Interviewer: The target is a heme NO-binding domain-containing protein from Myxococcota: MRHVRGVLFVDYVRMLRSQKSVDWNKHLAPEDLPYLRMHIDPAEWYPMASFERMGNAILATVTRGELFPVQLWGRYSAAQLRAANPMLLAPNNPPETLSRFRVLRQTFFDFDALDVPLLHDDEVHIVVRYYMGTPAEEAAAYQTMGFFEGLLELAGARDVRAMFQDKSWEGDPRTLLVIRWTPPSPR

The starting nanobody, numbered sequentially along its chain, is: EVQLVESGGGLVKPGGSLRLSCAASGFTFSERSMFWFRQAPGKEREFVSAILISGIIFYADSVKGRFTISRDNAKNSLYLQMNSLRAEDTAVYYCVTYVRRNGEDVQYWGQGTLVTVSS

Predicted complex (target, then binder):
């Protein structure tokens, strides 16, 4: 069974709680509903399936299919993750920050959710493996794009440009995110 | 046709305030997330703030605590209250929304309103 760390899970739960007029029985499985009323411990593990259903619910109700707000939410999530995990960020060093994320990703997921097949001084390639085959697959990819854009900017990257080279929701065998940036000035 | 018309820009001293407005037409305003972007001379456009249809609000770190986004759905209007202005806030400010068309996200931009923060 796949799990996600509470530091990520709590953001989705908070987003759902903010929508007081929504009947969550229509969007979530019965086993998900208790999370809306309980304390979410950032250090605990939660079901990835519940996380994915909550993401689908957010897309349907909070953003109503708008992808750019989901990408912005990803940028917000990077700031929150950095605040919760200060050692993730190597100041003014985007490649080291991504290298730390590559090593530490198992503290956020207990499965191979993301892969980084290429990491250079000014470019990274990221394979996305969650939400595959769900209605929110494209949105989750945009949220992931926003997350890495935000993380790179926090680490000092300038002129960040991201694109999907492969898009699984369009029939490609994988989702491949490619990001290029201008490095911080050399010391 | 989607139209976004910004107003309220001008010259202001550091520490001053301005309120930007954006009049929207050609779409159901209450059903779209709305955005402020800005472009300083010689720089790329940058995100300033967003207000989602759900009411959730985002700010760029550089403006957090100084700027306040709001909307009035009855008036089809978006606002940006800018306080404690700094020289680095000098930019053309754009009202933005987007619509998914033919599988692509299409952003619609207003003409912009110039904010100059100078002694």
């Amino acid at each position: 069974m796949r799990h996600v760390r509470g530091v990520l899970f709590v953001d989705y739960v908070r987003m759902l709680r903010s929508q007081k007029s929504v009947d969550w029985n229509k969007h979530l499985a019965p086993e998900d509903l208790p999370y809306l009323r309980m304390h979410i411990d950032p250090a605990e593990w939660y079901p990835m399936a519940s996380f994915e259903r909550m993401g689908n619910a957010i897309l349907a109700t909070v953003t109503r299919g708008e992808l750019f707000p989901v990408q912005l939410w990803g940028r917000y999530s990077a700031a929150q993750l950095r605040a919760a995990n200060p050692m993730l960020l190597a100041p003014n060093n985007p490649p080291e920050t991504l290298s730390r994320f590559r090593v530490l990703r198992q503290t956020f997921f207990d499965f191979d959710a993301l892969d980084v097949p290429l990491l250079h001084d000014d470019e990274v390639h990221i394979v996305v493996r969650y939400y595959m085959g769900t209605p929110a697959e494209e949105a989750a990819a945009y949220q992931t794009m926003g997350f890495f854009e935000g993380l790179l900017e926090l680490a000092g990257a300038r002129d960040v440009r991201a694109m999907f080279q492969d898009k699984s929701w369009e029939g490609d065998p994988r989702t491949l995110l490619v990001i290029r940036w201008t490095p911080p000035s050399p010391r | 046709e989607v139209q976004l018309v910004e107003s309220g820009g001008g010259l202001v001293k550091p520490g001053g305030s301005l309120r930007l407005s954006c009049a929207a037409s050609g779409f159901t305003f209450s059903e779209r997330s709305m955005f402020w972007f800005r472009q300083a001379p010689g720089k790329e456009r940058e995100f300033v703030s967003a207000i989602l249809i759900s009411g959730i609000i985002f700010y760029a770190d550089s403006v957090k605590g100084r700027f306040t986004i709001s909307r009035d759905n009855a008036k089809n209007s978006l606002y940006l209250q800018m306080n404690s202005l700094r020289a680095e806030d000098t930019a053309v400010y754009y009202c933005v929304t987007y619509v998914r068309r033919n599988g692509e996200d299409v952003q619609y931009w207003g003409q912009g309103t110039l904010v100059t923060v100078s002694s």

Designer: All structures and binding effects here are computed predictions, not measurements.

Interviewer: What happens with F to I at position 58 in the binder's CDR2, plus D to R at position 105 in CDR3?

Designer: The predicted effect is strongly negative. F58 originally rests against target W73 and Y76, and D105 against target L67. The variant has no reliable pose, and neither mutation can be blamed alone.

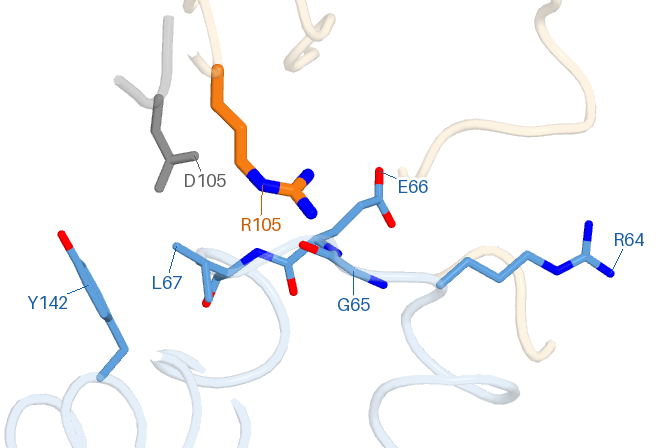
D to R at position 105, overlaid on the template's pose near target L67 and Y142, with the old side chain gray, the new orange and the target blue. In every panel, a dashed line is a polar contact in that particular model; some don't hold up in repeat predictions, and the text doesn't count them.

Interviewer: And I to T at position 57 in CDR2, with D to N at position 105?

Designer: This pair is predicted to weaken binding greatly. I57 has no steady target contact, while D105 meets target L67. Asparagine keeps roughly aspartate's shape without its charge, but with paired mutations and an uncertain pose, the cause stays open.

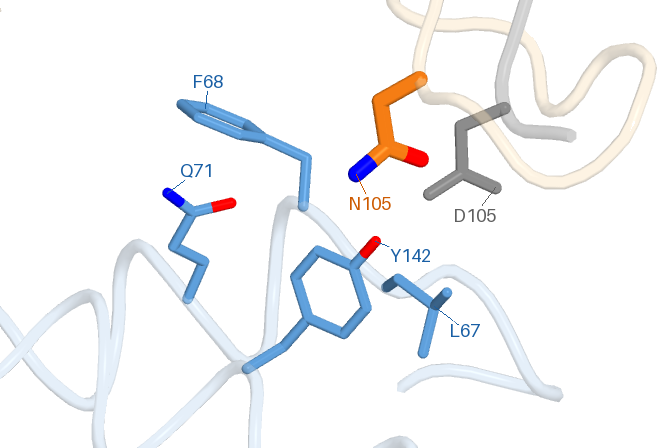
D to N at position 105, beside target L67, F68, Q71 and Y142.

Interviewer: What about D to Y at position 105 alone?

Designer: It is predicted to diminish binding. A large aromatic ring with a hydroxyl replaces the small acid beside target L67, and the binder can no longer be placed with confidence.

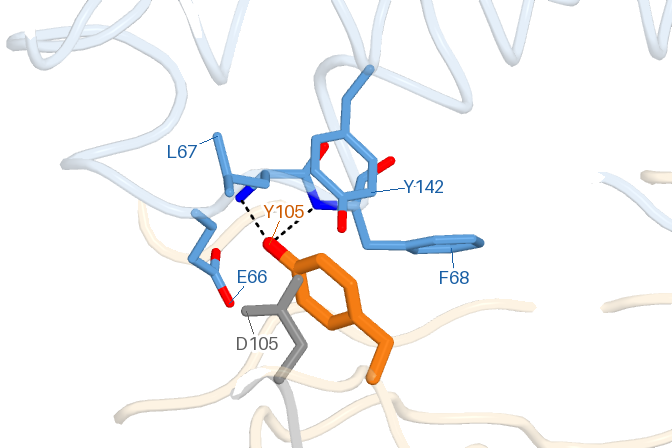
D to Y at position 105, near target E66, L67, F68 and Y142.

Interviewer: How do Y to F at position 98 and R to H at position 100 fare together in CDR3?

Designer: Their predicted effect is negative. Y98 lies against target F68, while R100 touches target L67 and forms a salt bridge with E138. Histidine, shorter and mostly neutral, probably cannot keep that bridge, though the pose is unreliable and the missing tyrosine hydroxyl may also matter.

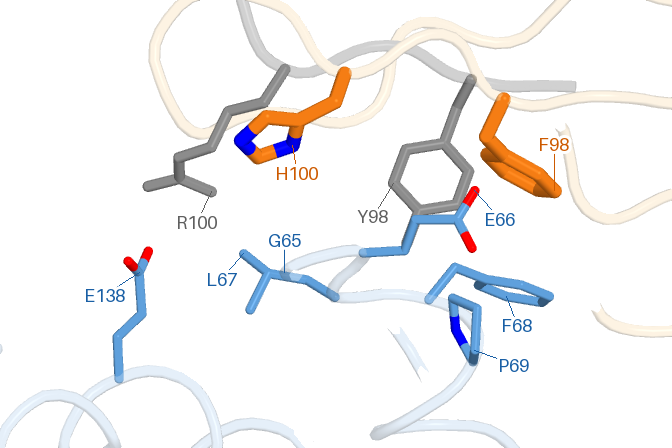
Y to F at position 98 and R to H at position 100, with target L67, F68 and E138.

Interviewer: In CDR1, what does F to W at position 35 do?

Designer: It is predicted to weaken binding sharply. F35 nestles against a hydrophobic patch on a target helix, made of F68, P69 and L72. Tryptophan may be too bulky there, although no dependable pose confirms this.

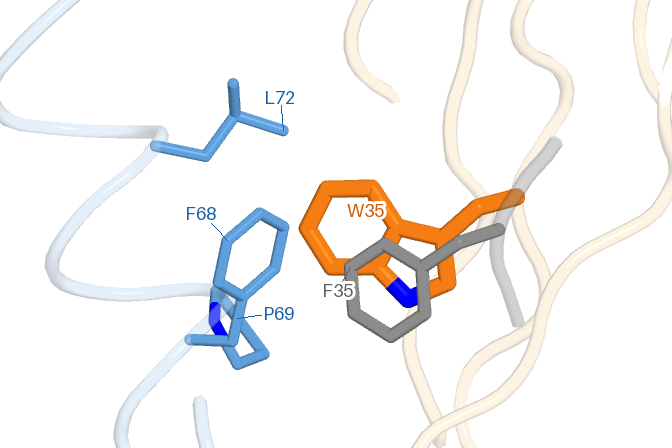
F to W at position 35, facing target F68, P69 and L72.

Interviewer: And R to K at position 32, in the same loop?

Designer: The predicted effect is neutral, so the starting design remains the template. Both positive side chains only graze target E66. Elsewhere, binder E44 and S54 gain hydrogen bonds to the backbones of target D159 and V62, and binder E104 gains a salt bridge with target K167, without evident benefit.

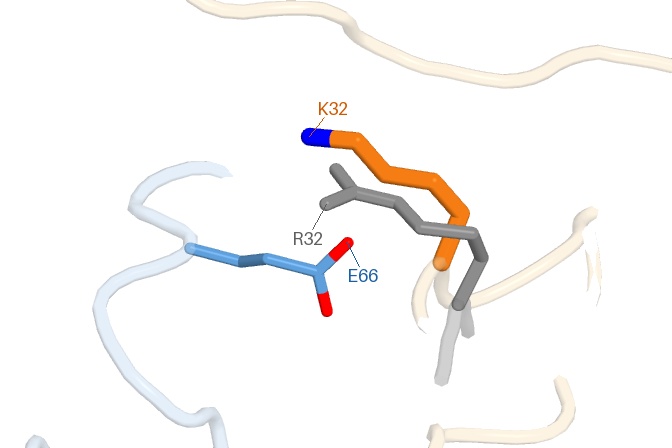
R to K at position 32, beside target E66.

Interviewer: What comes of I to A at position 56 in CDR2?

Designer: It is predicted to boost binding greatly, and this variant becomes the template. I56 leans on target M15, whereas alanine just brushes target Q19 and V62. The pose shifts, bringing binder F37, L52 and I53 against target L72, V62 and E66, respectively. Binder S33 loses its backbone hydrogen bond to E66, and F58 leaves target W73 and Y76. The smaller side chain plausibly lets the binder settle into a better fit.

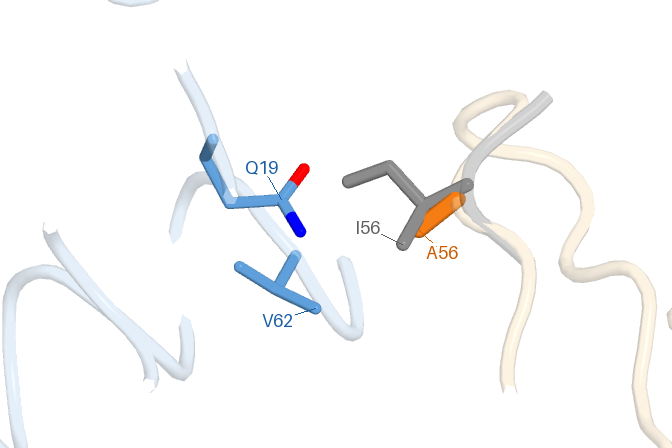
I to A at position 56 near target Q19 and V62, with the earlier binder overlaid on the variant's pose.

Interviewer: What about F to N at position 35, with S to T at position 54 in CDR2?

Designer: The predicted effect is strongly negative, with no trustworthy pose. In the template, F35 covers target F68 and L72, while S54 sits against target V62 and R64 and hydrogen bonds to the V62 backbone. Losing the ring, crowding that bond with a methyl group, or both could be responsible.

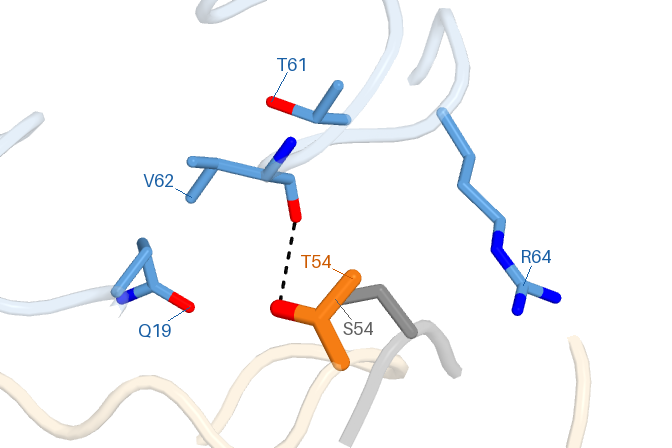
S to T at position 54, among target Q19, T61, V62 and R64.

Interviewer: And L to N at position 52, also in CDR2?

Designer: That is predicted to diminish binding severely. L52 fits against target V62, T63 and P69. The variant's placement is uncertain, but a polar amide probably suits this largely nonpolar surface poorly.

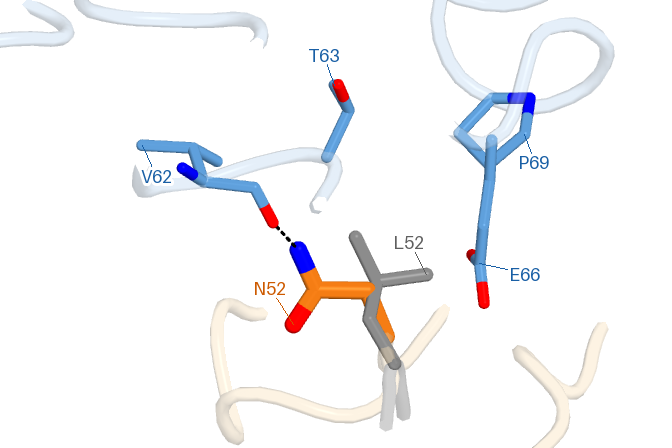
L to N at position 52, with target V62, T63, E66 and P69.

Interviewer: How does F to P at position 35 fare alongside Y to R at position 98?

Designer: The pair is predicted to weaken binding greatly. Proline still touches target F68 and L72, and arginine keeps the F68 contact while adding a hydrogen bond to target Q71. Binder S33 and D105 gain hydrogen bonds too, but binder F37, F47 and I53 lose their contacts with target F68, L72 and E66, respectively. The added polar bonds apparently cannot replace that packing.

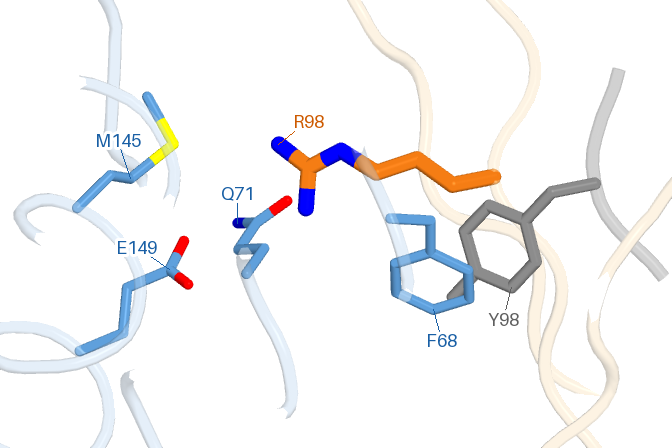
Y to R at position 98, near target F68, Q71, M145 and E149.

Interviewer: What of F to L at position 29 in CDR1, with I to T at position 53 in CDR2?

Designer: The predicted effect is positive, and both mutations enter the template. Position 29 has no steady target contact either way. I53 presses on target E66, while threonine only skims R64 and E66. The contacts don't explain the gain, and neither mutation can take sole credit.

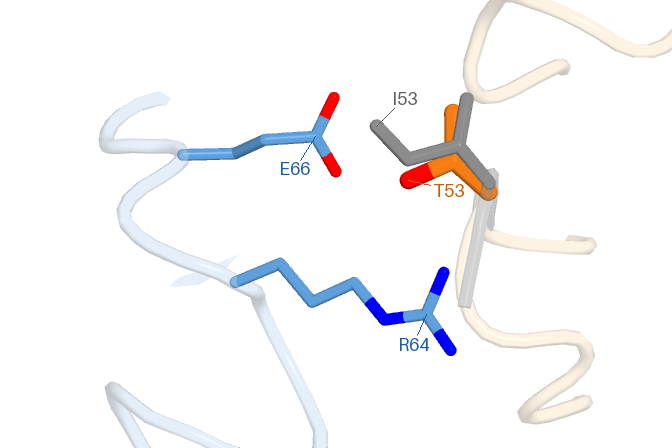
I to T at position 53, beside target R64 and E66.

Interviewer: And N to R at position 102 in CDR3?

Designer: Predicted binding is essentially unchanged, so the template keeps asparagine. Neither side chain engages the target consistently.

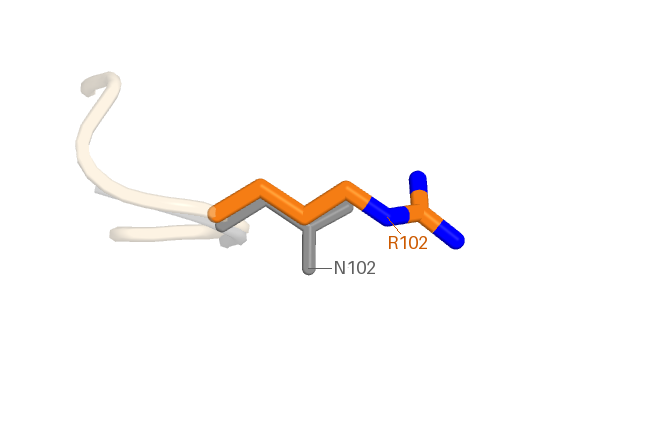
N to R at position 102, with no target residue close enough to draw.

Interviewer: What does L to F at position 52 do?

Designer: It is predicted to diminish binding sharply, leaving no reliable pose. Phenylalanine is hydrophobic but larger and flatter than leucine. Taken with the asparagine result, this suggests that target V62, T63 and P69 select for both shape and nonpolar character.

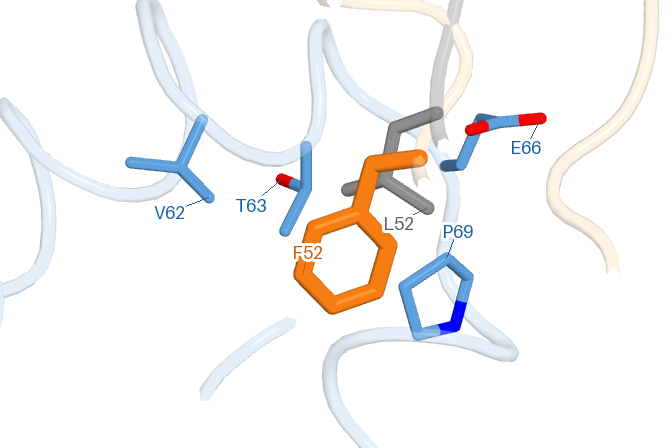
L to F at position 52, facing target V62, T63, E66 and P69.

Interviewer: How about D to F at position 105?

Designer: It is predicted to strengthen binding and joins the template. By this stage D105 hydrogen bonds to the backbone of target F68. Phenylalanine instead lies against target L67, F68 and Y142, although binder Y98 loses packing with target E66 and P69, and R100 with L67. Burying a nonpolar ring probably outweighs those losses. Tyrosine's earlier result could reflect either its hydroxyl or the different template.

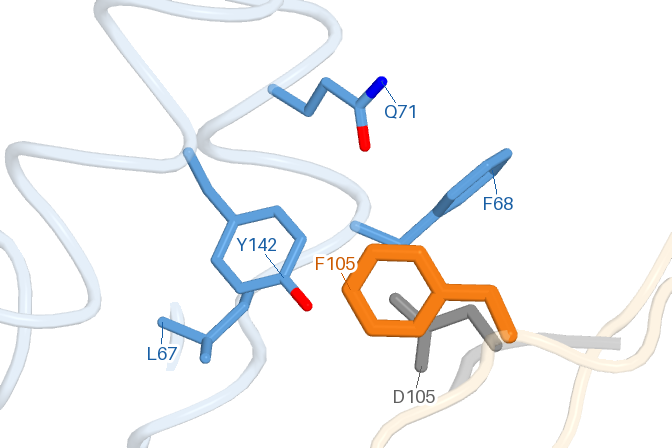
D to F at position 105, among target L67, F68, Q71 and Y142.

Interviewer: And S to W at position 54?

Designer: Here the predicted effect is strongly negative. Serine hydrogen bonds to the backbone of target V62 and tucks against R64. Tryptophan likely loses that bond and crowds the site, though its pose is too uncertain to tell.

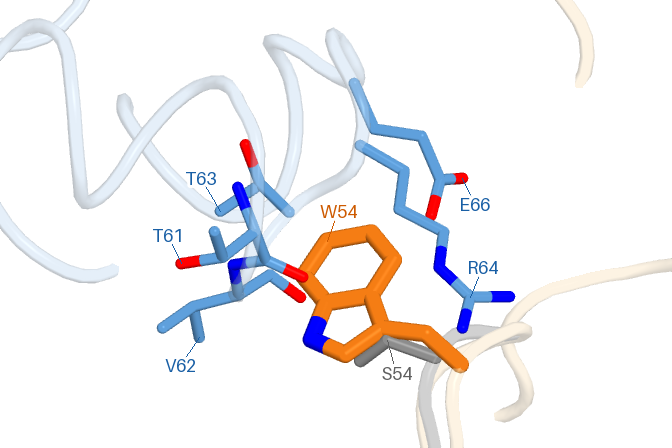
S to W at position 54, overlaid on the template's pose near target V62, T63 and R64.

Interviewer: What happens with F to H at position 105?

Designer: It is predicted to weaken binding, so phenylalanine stays. Histidine keeps the contacts with target L67, F68 and Y142 and adds a hydrogen bond to Q71. That bond may not repay the cost of burying a more polar ring.

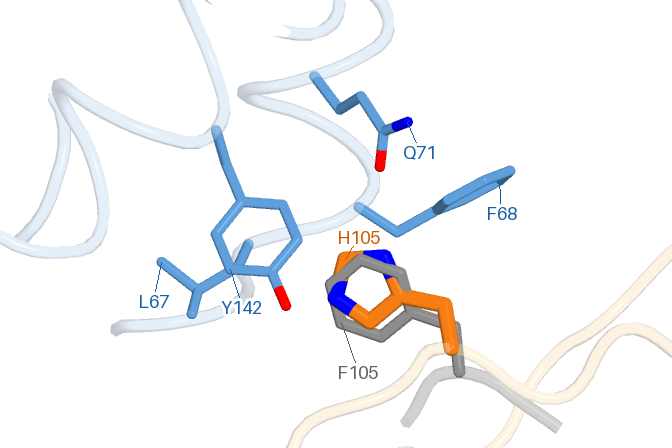
F to H at position 105, beside target L67, F68, Q71 and Y142.

Interviewer: Which design comes out best overall?

Designer: The one carrying F to L at position 29, I to T at position 53, I to A at position 56 and D to F at position 105. Together these are predicted to strengthen binding greatly over the start, with a confidently modelled interface.

Its sequence is: EVQLVESGGGLVKPGGSLRLSCAASGFTLSERSMFWFRQAPGKEREFVSAILTSGAIFYADSVKGRFTISRDNAKNSLYLQMNSLRAEDTAVYYCVTYVRRNGEFVQYWGQGTLVTVSS

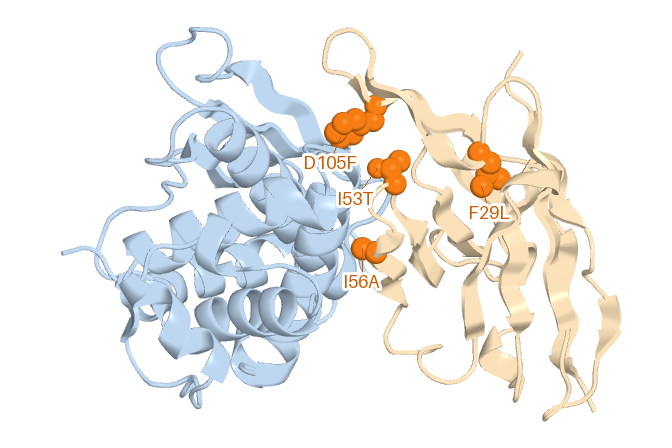
The final complex, with the target pale blue, the binder pale orange and the mutated side chains as orange spheres.

Interviewer: So what does this target want from a binder?

Designer: The predictions favor aromatic cover for the target's hydrophobic helical surface. Binder F35, F37 and F47 meet target L72, binder F35, Y98 and F105 meet target F68, and F105 also reaches target L67 and Y142. In CDR2, they favor leucine at 52 against target V62, T63 and P69, a small hydrogen-bonding serine at 54, and alanine over isoleucine at 56. Around this core, binder S33 and Y98 hydrogen bond to target E66, and binder R100 pairs with target E138.

They disfavor tryptophan at 35 or 54, asparagine or phenylalanine at 52, and the more polar rings at 105, at least in the templates where those appear. Extra hydrogen bonds alone do not reliably improve predicted binding, and well-fitted nonpolar packing seems to count for more.